# Reading a minibinder interface through its substitutions

The target, a winged helix-turn-helix transcriptional regulator from Gammaproteobacteria: MTDSTLQTKNTASKAKSRVAPCFALSLRKANRVLTQFYDRDMSPHGIKITQFAILRAVYYLGEATNRSLQNVLVLDQTTLSRNLKPLLRDGYLETRPGRDKREKVLQLTAAGKQLFHAAAEDWQQTQSDLKALLGDELIAQLLTVGDAIVDLKDTSS

The starting binder, 66 residues long: MSEKELIEKIMEKYERLFEAIGSRPRNENGKPYTPEELKSEEIKRKVYEKARKYFSLDELEKFVEQ

The target site includes a helical patch with Arg56, Tyr60 and Leu61, a neighboring stretch from Arg67 to Val72, and a helix carrying Leu143 and the acidic Asp147 and Asp151. All structures and outcomes here are computed, with nothing measured in a laboratory.

Each mutant carries substitutions in the binder and is compared with the reference, the best design so far.

## 1. Positions 23, 53 and 55

What does p.Ser23Asn/p.Lys53Arg/p.Phe55Leu do to binding? Predicted binding becomes stronger, and this mutant becomes the reference.

Loop residue 23 trades a hydrogen bond to target Asp147 for one to the Leu143 backbone. In helix 3, Arg53 forms salt bridges with target Asp151 and Asp154 that lysine did not. Loop residue Leu55 keeps target Ser68 and Val72 but leaves Leu61. Binder Lys50 also replaces Arg26 as the partner of target Asp147. No single substitution can take the credit.

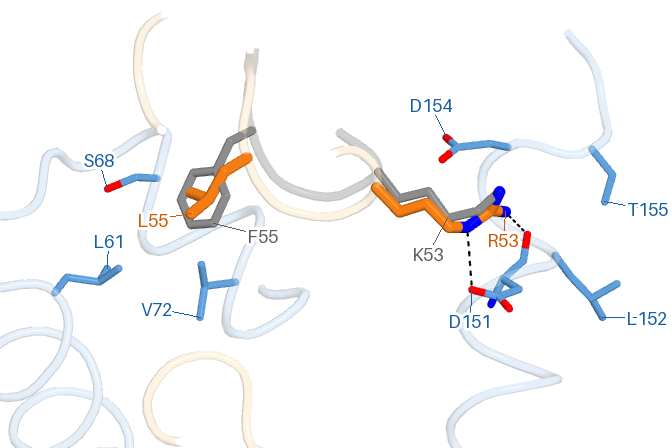
Binder p.Lys53Arg and p.Phe55Leu, old side chains gray and new ones orange, with target residues including Leu61, Val72, Asp151 and Asp154 in blue. Only one of the repeated predictions is pictured each time, with dashes for its possible hydrogen bonds; only those that persist from model to model count as bonds in the text.

## 2. Position 63

Which way does affinity move with p.Phe63Val? Sharply downward, in the prediction.

Both side chains reach from helix 4 to target Leu61. Valine is much smaller, so it probably covers this hydrophobic surface less well than the ring. Phe63 stays.

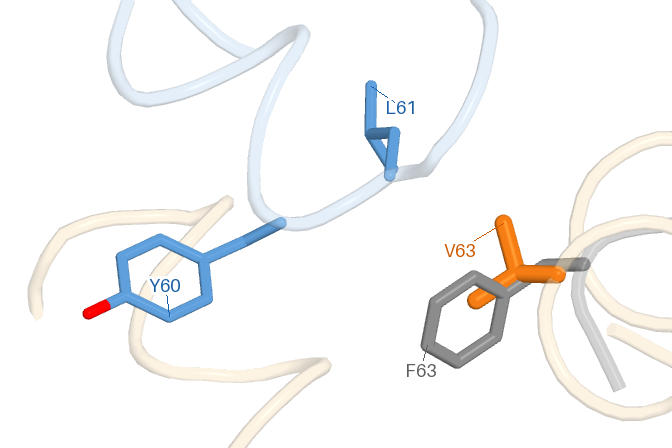
Binder p.Phe63Val with target Tyr60 and Leu61.

## 3. Positions 20, 26 and 66

Is p.Ala20Ser/p.Arg26Lys/p.Gln66Asn worse at binding than the reference? Yes, it is predicted to be far worse, and is dropped.

Ser20 in helix 1 still meets target Tyr60 and Leu61, but brings a hydroxyl to a largely nonpolar patch. Loop residue 26 leaves target Leu143 to pair with Asp147, while the shorter Asn66 loses the hydrogen bond to the target's Leu61 backbone. Binder Asn23 and Lys50 also lose their bonds to target Leu143 and Asp147, respectively. Any of these could contribute.

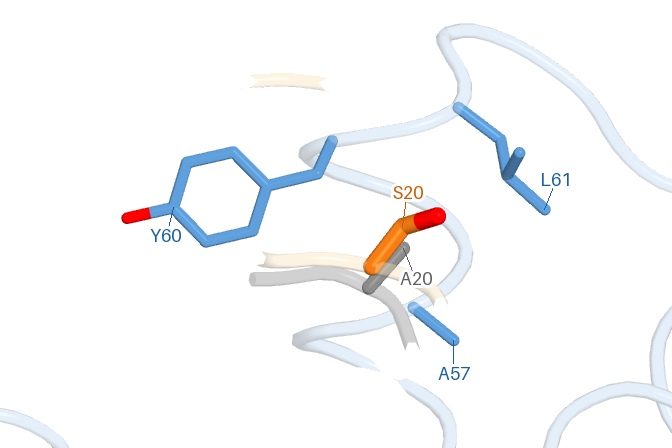
Binder p.Ala20Ser with target Ala57, Tyr60 and Leu61.

## 4. Position 62

Does p.Lys62Asp bind at least as well as the reference? Yes, it roughly matches it in the model, though Lys62 is retained.

Lys62 in helix 4 pairs with target Glu103 but also lies near the like-charged Arg99. Aspartate makes no lasting contact. Losing an attraction and a repulsion together may cancel out.

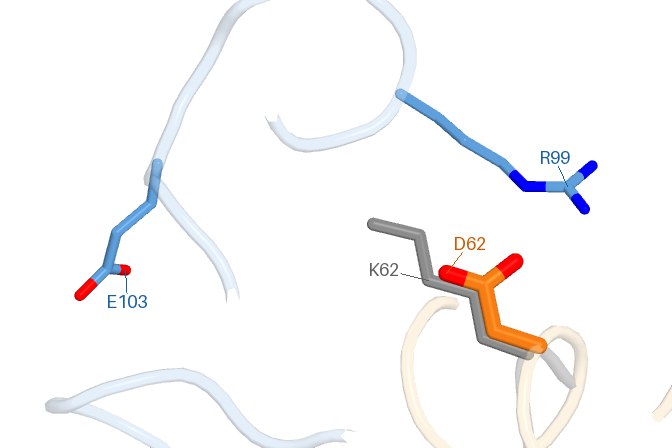
Binder p.Lys62Asp with target Arg99 and Glu103.

## 5. Position 23

Is p.Asn23Lys an improvement or a regression? A large predicted regression, so Asn23 stays.

Lysine rests against target Asp147 without forming a salt bridge. The hydrogen bond to the target's Leu143 backbone disappears, and binder Arg26 leaves Leu143 too. A short amide seems to position this loop better than a long, charged side chain.

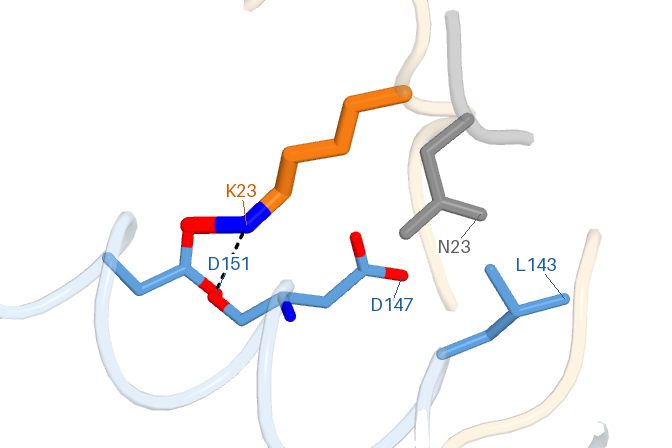
Binder p.Asn23Lys with target Leu143, Asp147 and Asp151.

## 6. Position 21

What consequence does p.Ile21Arg have for binding? Predicted binding becomes much weaker, and Ile21 is kept.

Ile21 in helix 1 only grazes target Val72. The mutant cannot be placed reliably on the target, so its contacts offer no explanation. One possibility is that isoleucine supports the binder's own fold in a way arginine cannot.

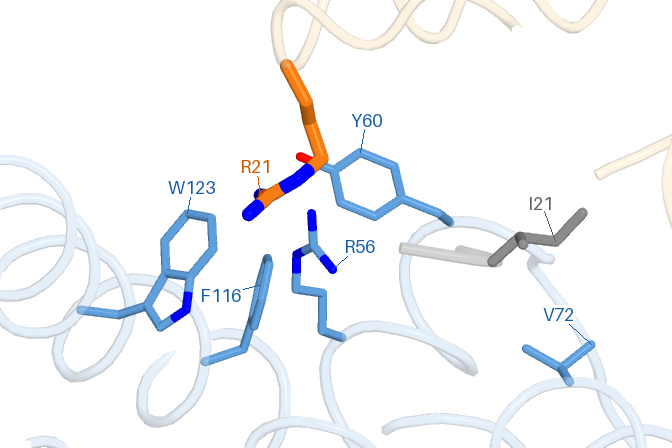
Binder p.Ile21Arg, overlaid on the reference's pose, with target residues including Arg56, Tyr60 and Val72.

## 7. Positions 23, 53 and 63

In which direction does p.Asn23Ala/p.Arg53Lys/p.Phe63Ala move affinity? Computed affinity falls steeply, and the mutant is set aside.

Ala23 loses the hydrogen bond to target Leu143, Lys53 loses the salt bridges to target Asp151 and Asp154, and Ala63 offers target Leu61 only a methyl group. Binder Gln66 also loses its hydrogen bond. Shrinking residue 63 was costly before, but its share here is unknown.

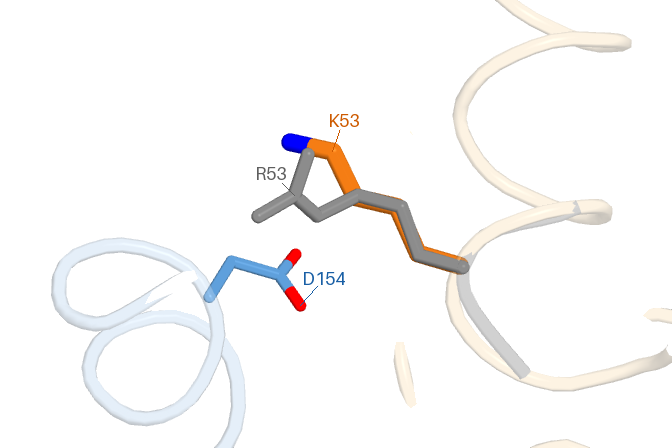
Binder p.Arg53Lys with target Asp154, the old binder overlaid on the new pose.

## 8. Position 19

Does p.Glu19Asn bind worse than the reference? No, it is predicted to bind better, and it becomes the new reference.

Residue 19 in helix 1 keeps its backbone hydrogen bond to target Arg56 and its contact with Tyr60, but loses its salt bridge to Arg56. The contacts do not explain the gain. Perhaps a neutral amide is easier to shield from water beside the aromatic ring.

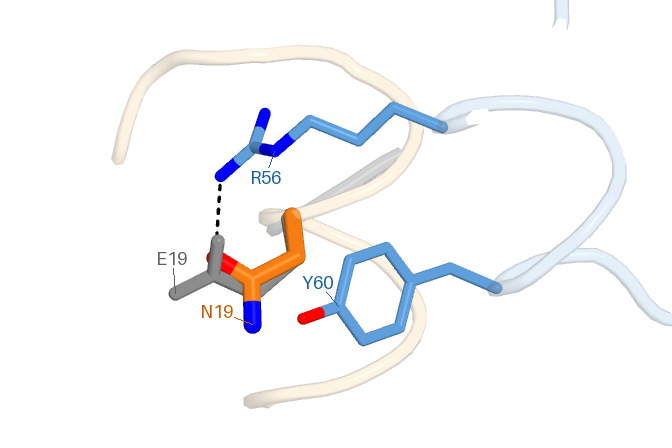
Binder p.Glu19Asn with target Arg56 and Tyr60.

## 9. Positions 16, 50 and 59

If the bar is binding as well as the reference, does p.Arg16Pro/p.Lys50Met/p.Glu59Asp clear it? Yes, it is predicted to be about level, and the reference stands.

Pro16 in helix 1 still touches target Tyr60 but loses arginine's hydrogen bonds to the Tyr59 and Tyr60 backbone. Met50 in helix 3 lies against target Asp147, giving up salt bridges to it and Asp151. Asp59 in helix 4 keeps target Arg67. Binder Arg53 gains a salt bridge to target Asp147 and contacts with Val150 and Lys153, which may compensate.

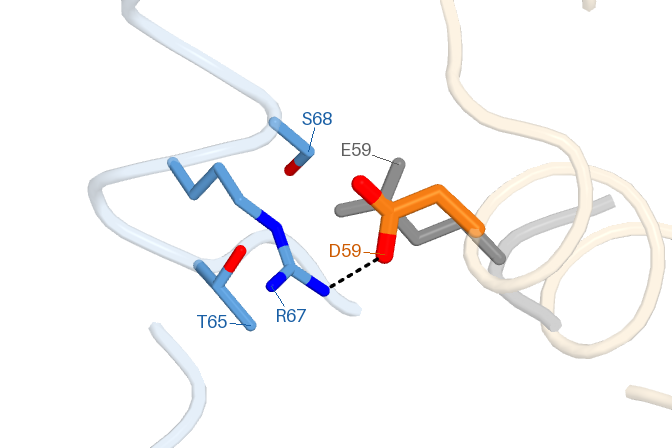
Binder p.Glu59Asp with target Thr65, Arg67 and Ser68.

## 10. Position 59

Is p.Glu59Asp alone a step forward or back? Neither; modelled binding is on par, and Glu59 remains.

The shorter acid leaves target Ser68 and sits near the like-charged Glu103, but preserves the salt bridge to Arg67. Either acid appears to serve.

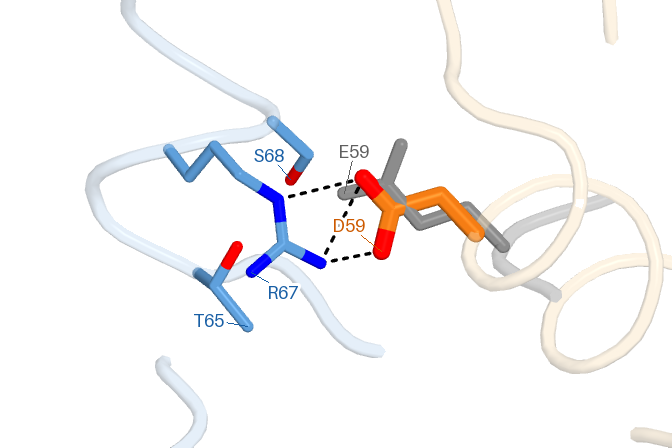
Binder p.Glu59Asp beside target Thr65, Arg67 and Ser68.

## 11. Positions 16, 63 and 66

How does p.Arg16Phe/p.Phe63Met/p.Gln66Tyr affect binding? It is predicted to weaken it, so none of these is kept.

Phe16 touches target Tyr60 without arginine's hydrogen bonds, and Met63 meets target Leu61 without a ring. At the binder's tip, Tyr66 exchanges the bond to target Leu61 for bonds to the Gly62 backbone and Gln107. Binder Tyr54 and Glu59 lose target Val150 and Ser68, respectively. The new contacts apparently fail to offset the losses.

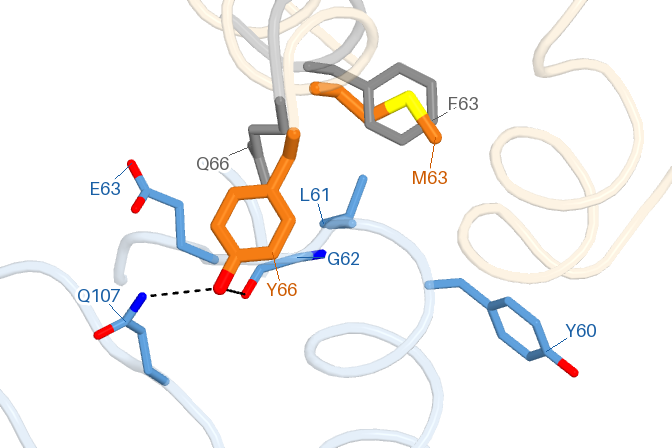
Binder p.Gln66Tyr and p.Phe63Met with target Tyr60, Leu61, Gly62, Glu63 and Gln107.

## 12. Position 63

Where does affinity go with p.Phe63Ile? Far downward, by prediction, so Phe63 stays.

Like valine, isoleucine still touches target Leu61. Hydrophobicity alone therefore seems insufficient: the ring's breadth may matter, and side chains branched at the beta carbon may also suit this helix poorly.

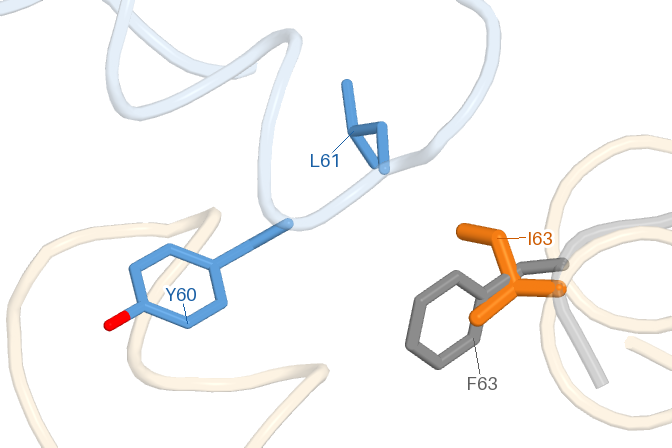
Binder p.Phe63Ile with target Tyr60 and Leu61.

## 13. Position 16

Is p.Arg16Ile a poorer binder than the reference? Yes, it is predicted to be worse, and Arg16 is kept.

Isoleucine retains contact with target Tyr60, but its side chain cannot hydrogen-bond to the Tyr59 and Tyr60 backbone. That plausibly explains the loss, although mutant 9 held level without these bonds, in the company of other changes.

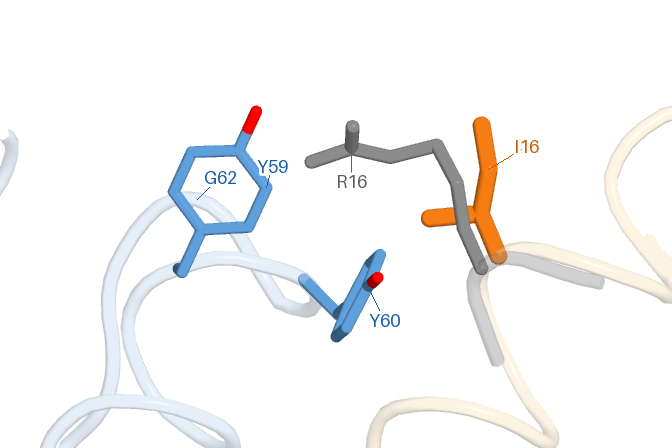
Binder p.Arg16Ile with target Tyr59, Tyr60 and Gly62.

## 14. Position 50

Does p.Lys50Gln at least equal the reference? No, its predicted binding falls short, and Lys50 stays.

Lysine pairs with target Asp147 and Asp151, whereas neutral glutamine only brushes Asp147, which gains a hydrogen bond from binder Asn23. Positive charge seems useful here. Mutant 9 tolerated Met50, perhaps because binder Arg53 took over that aspartate.

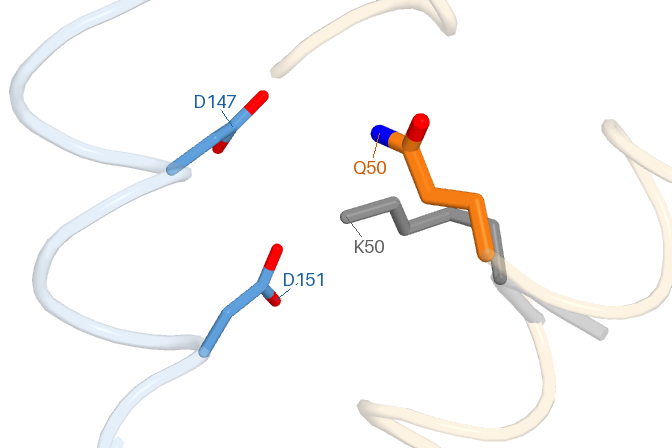
Binder p.Lys50Gln with target Asp147 and Asp151.

## 15. Positions 21, 23 and 54

Is p.Ile21Pro/p.Asn23Ser/p.Tyr54Phe an improvement or a regression? A regression in the model, and it is not carried forward.

Pro21 meets target Val72 more fully but may distort helix 1. Ser23 loses the bond to target Leu143. In helix 3, Phe54 keeps target Val72 while exchanging Val150 for Asn71. Binder Ala20 also loses target Tyr60, and Lys50 its bridge to Asp147, so the cause cannot be isolated.

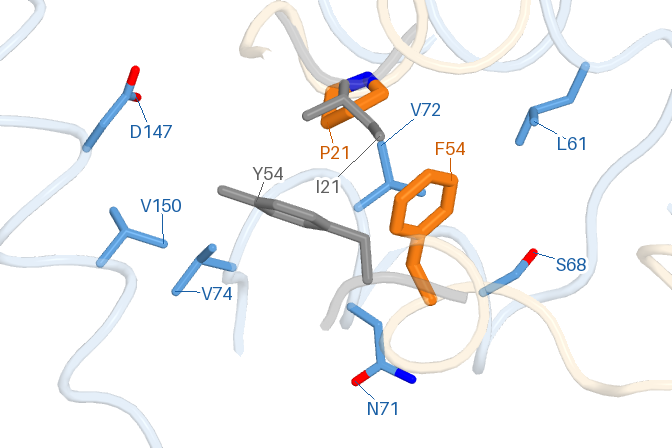
Binder p.Tyr54Phe and p.Ile21Pro with target residues including Asn71, Val72 and Val150.

## 16. Positions 16, 26 and 53

What follows for binding from p.Arg16Leu/p.Arg26Lys/p.Arg53Ser? Predicted binding becomes weaker, and the reference stands.

Leu16 loses arginine's hydrogen bonds and scarcely reaches target Tyr60. Lys26 again leaves target Leu143 for Asp147, and binder Lys50 loses that partner. Ser53 gives up the salt bridge to target Asp151, bonding to Lys153 through its own backbone. Binder Asn19 and Asn23 also lose their bonds to target Arg56 and Leu143, respectively, so the cost may be shared.

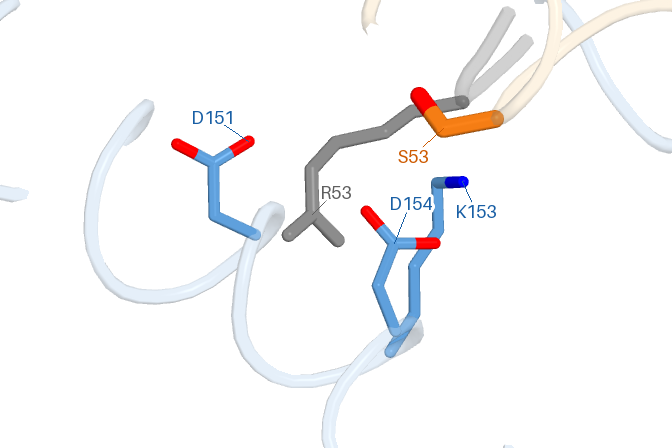
Binder p.Arg53Ser with target Asp151, Lys153 and Asp154.

## What this target wants

The best design is mutant 8, carrying p.Glu19Asn/p.Ser23Asn/p.Lys53Arg/p.Phe55Leu. Its interface is modelled with confidence, and it is predicted to bind better than the start.

Its sequence: MSEKELIEKIMEKYERLFNAIGNRPRNENGKPYTPEELKSEEIKRKVYEKARRYLSLDELEKFVEQ

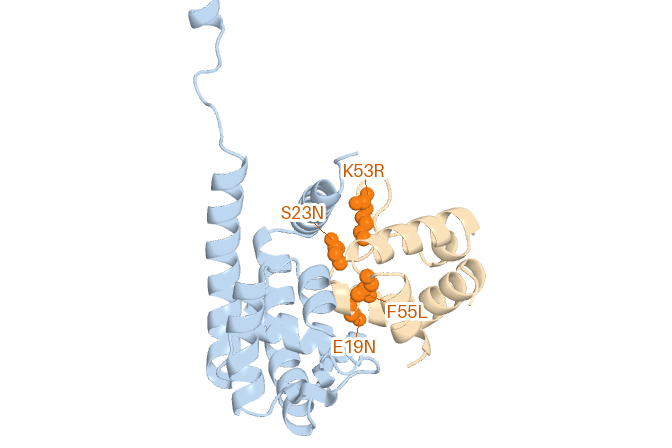
The final complex, target pale blue and binder pale orange, with side chains that differ from the start as orange spheres.

Around target Tyr60 and Leu61, the predictions favor a broad aromatic ring at binder position 63, arginine at 16 to reach the backbone, and neutral asparagine over glutamate at 19. Along the target's acidic helix, they favor asparagine at 23 beside Leu143 and positive charge at 50 facing Asp147 and Asp151.

Binder Arg53 adds another salt bridge, while Ala20, Tyr54 and Leu55 cover nonpolar target surface and Arg26 and Gln66 supply further contacts. These positions were changed only in combinations, so their individual value is less certain. Position 59 accepts either acid, and 62 tolerates a charge reversal.

The predictions argue against valine or isoleucine at 63, arginine at 21, lysine at 23, isoleucine at 16 and glutamine at 50.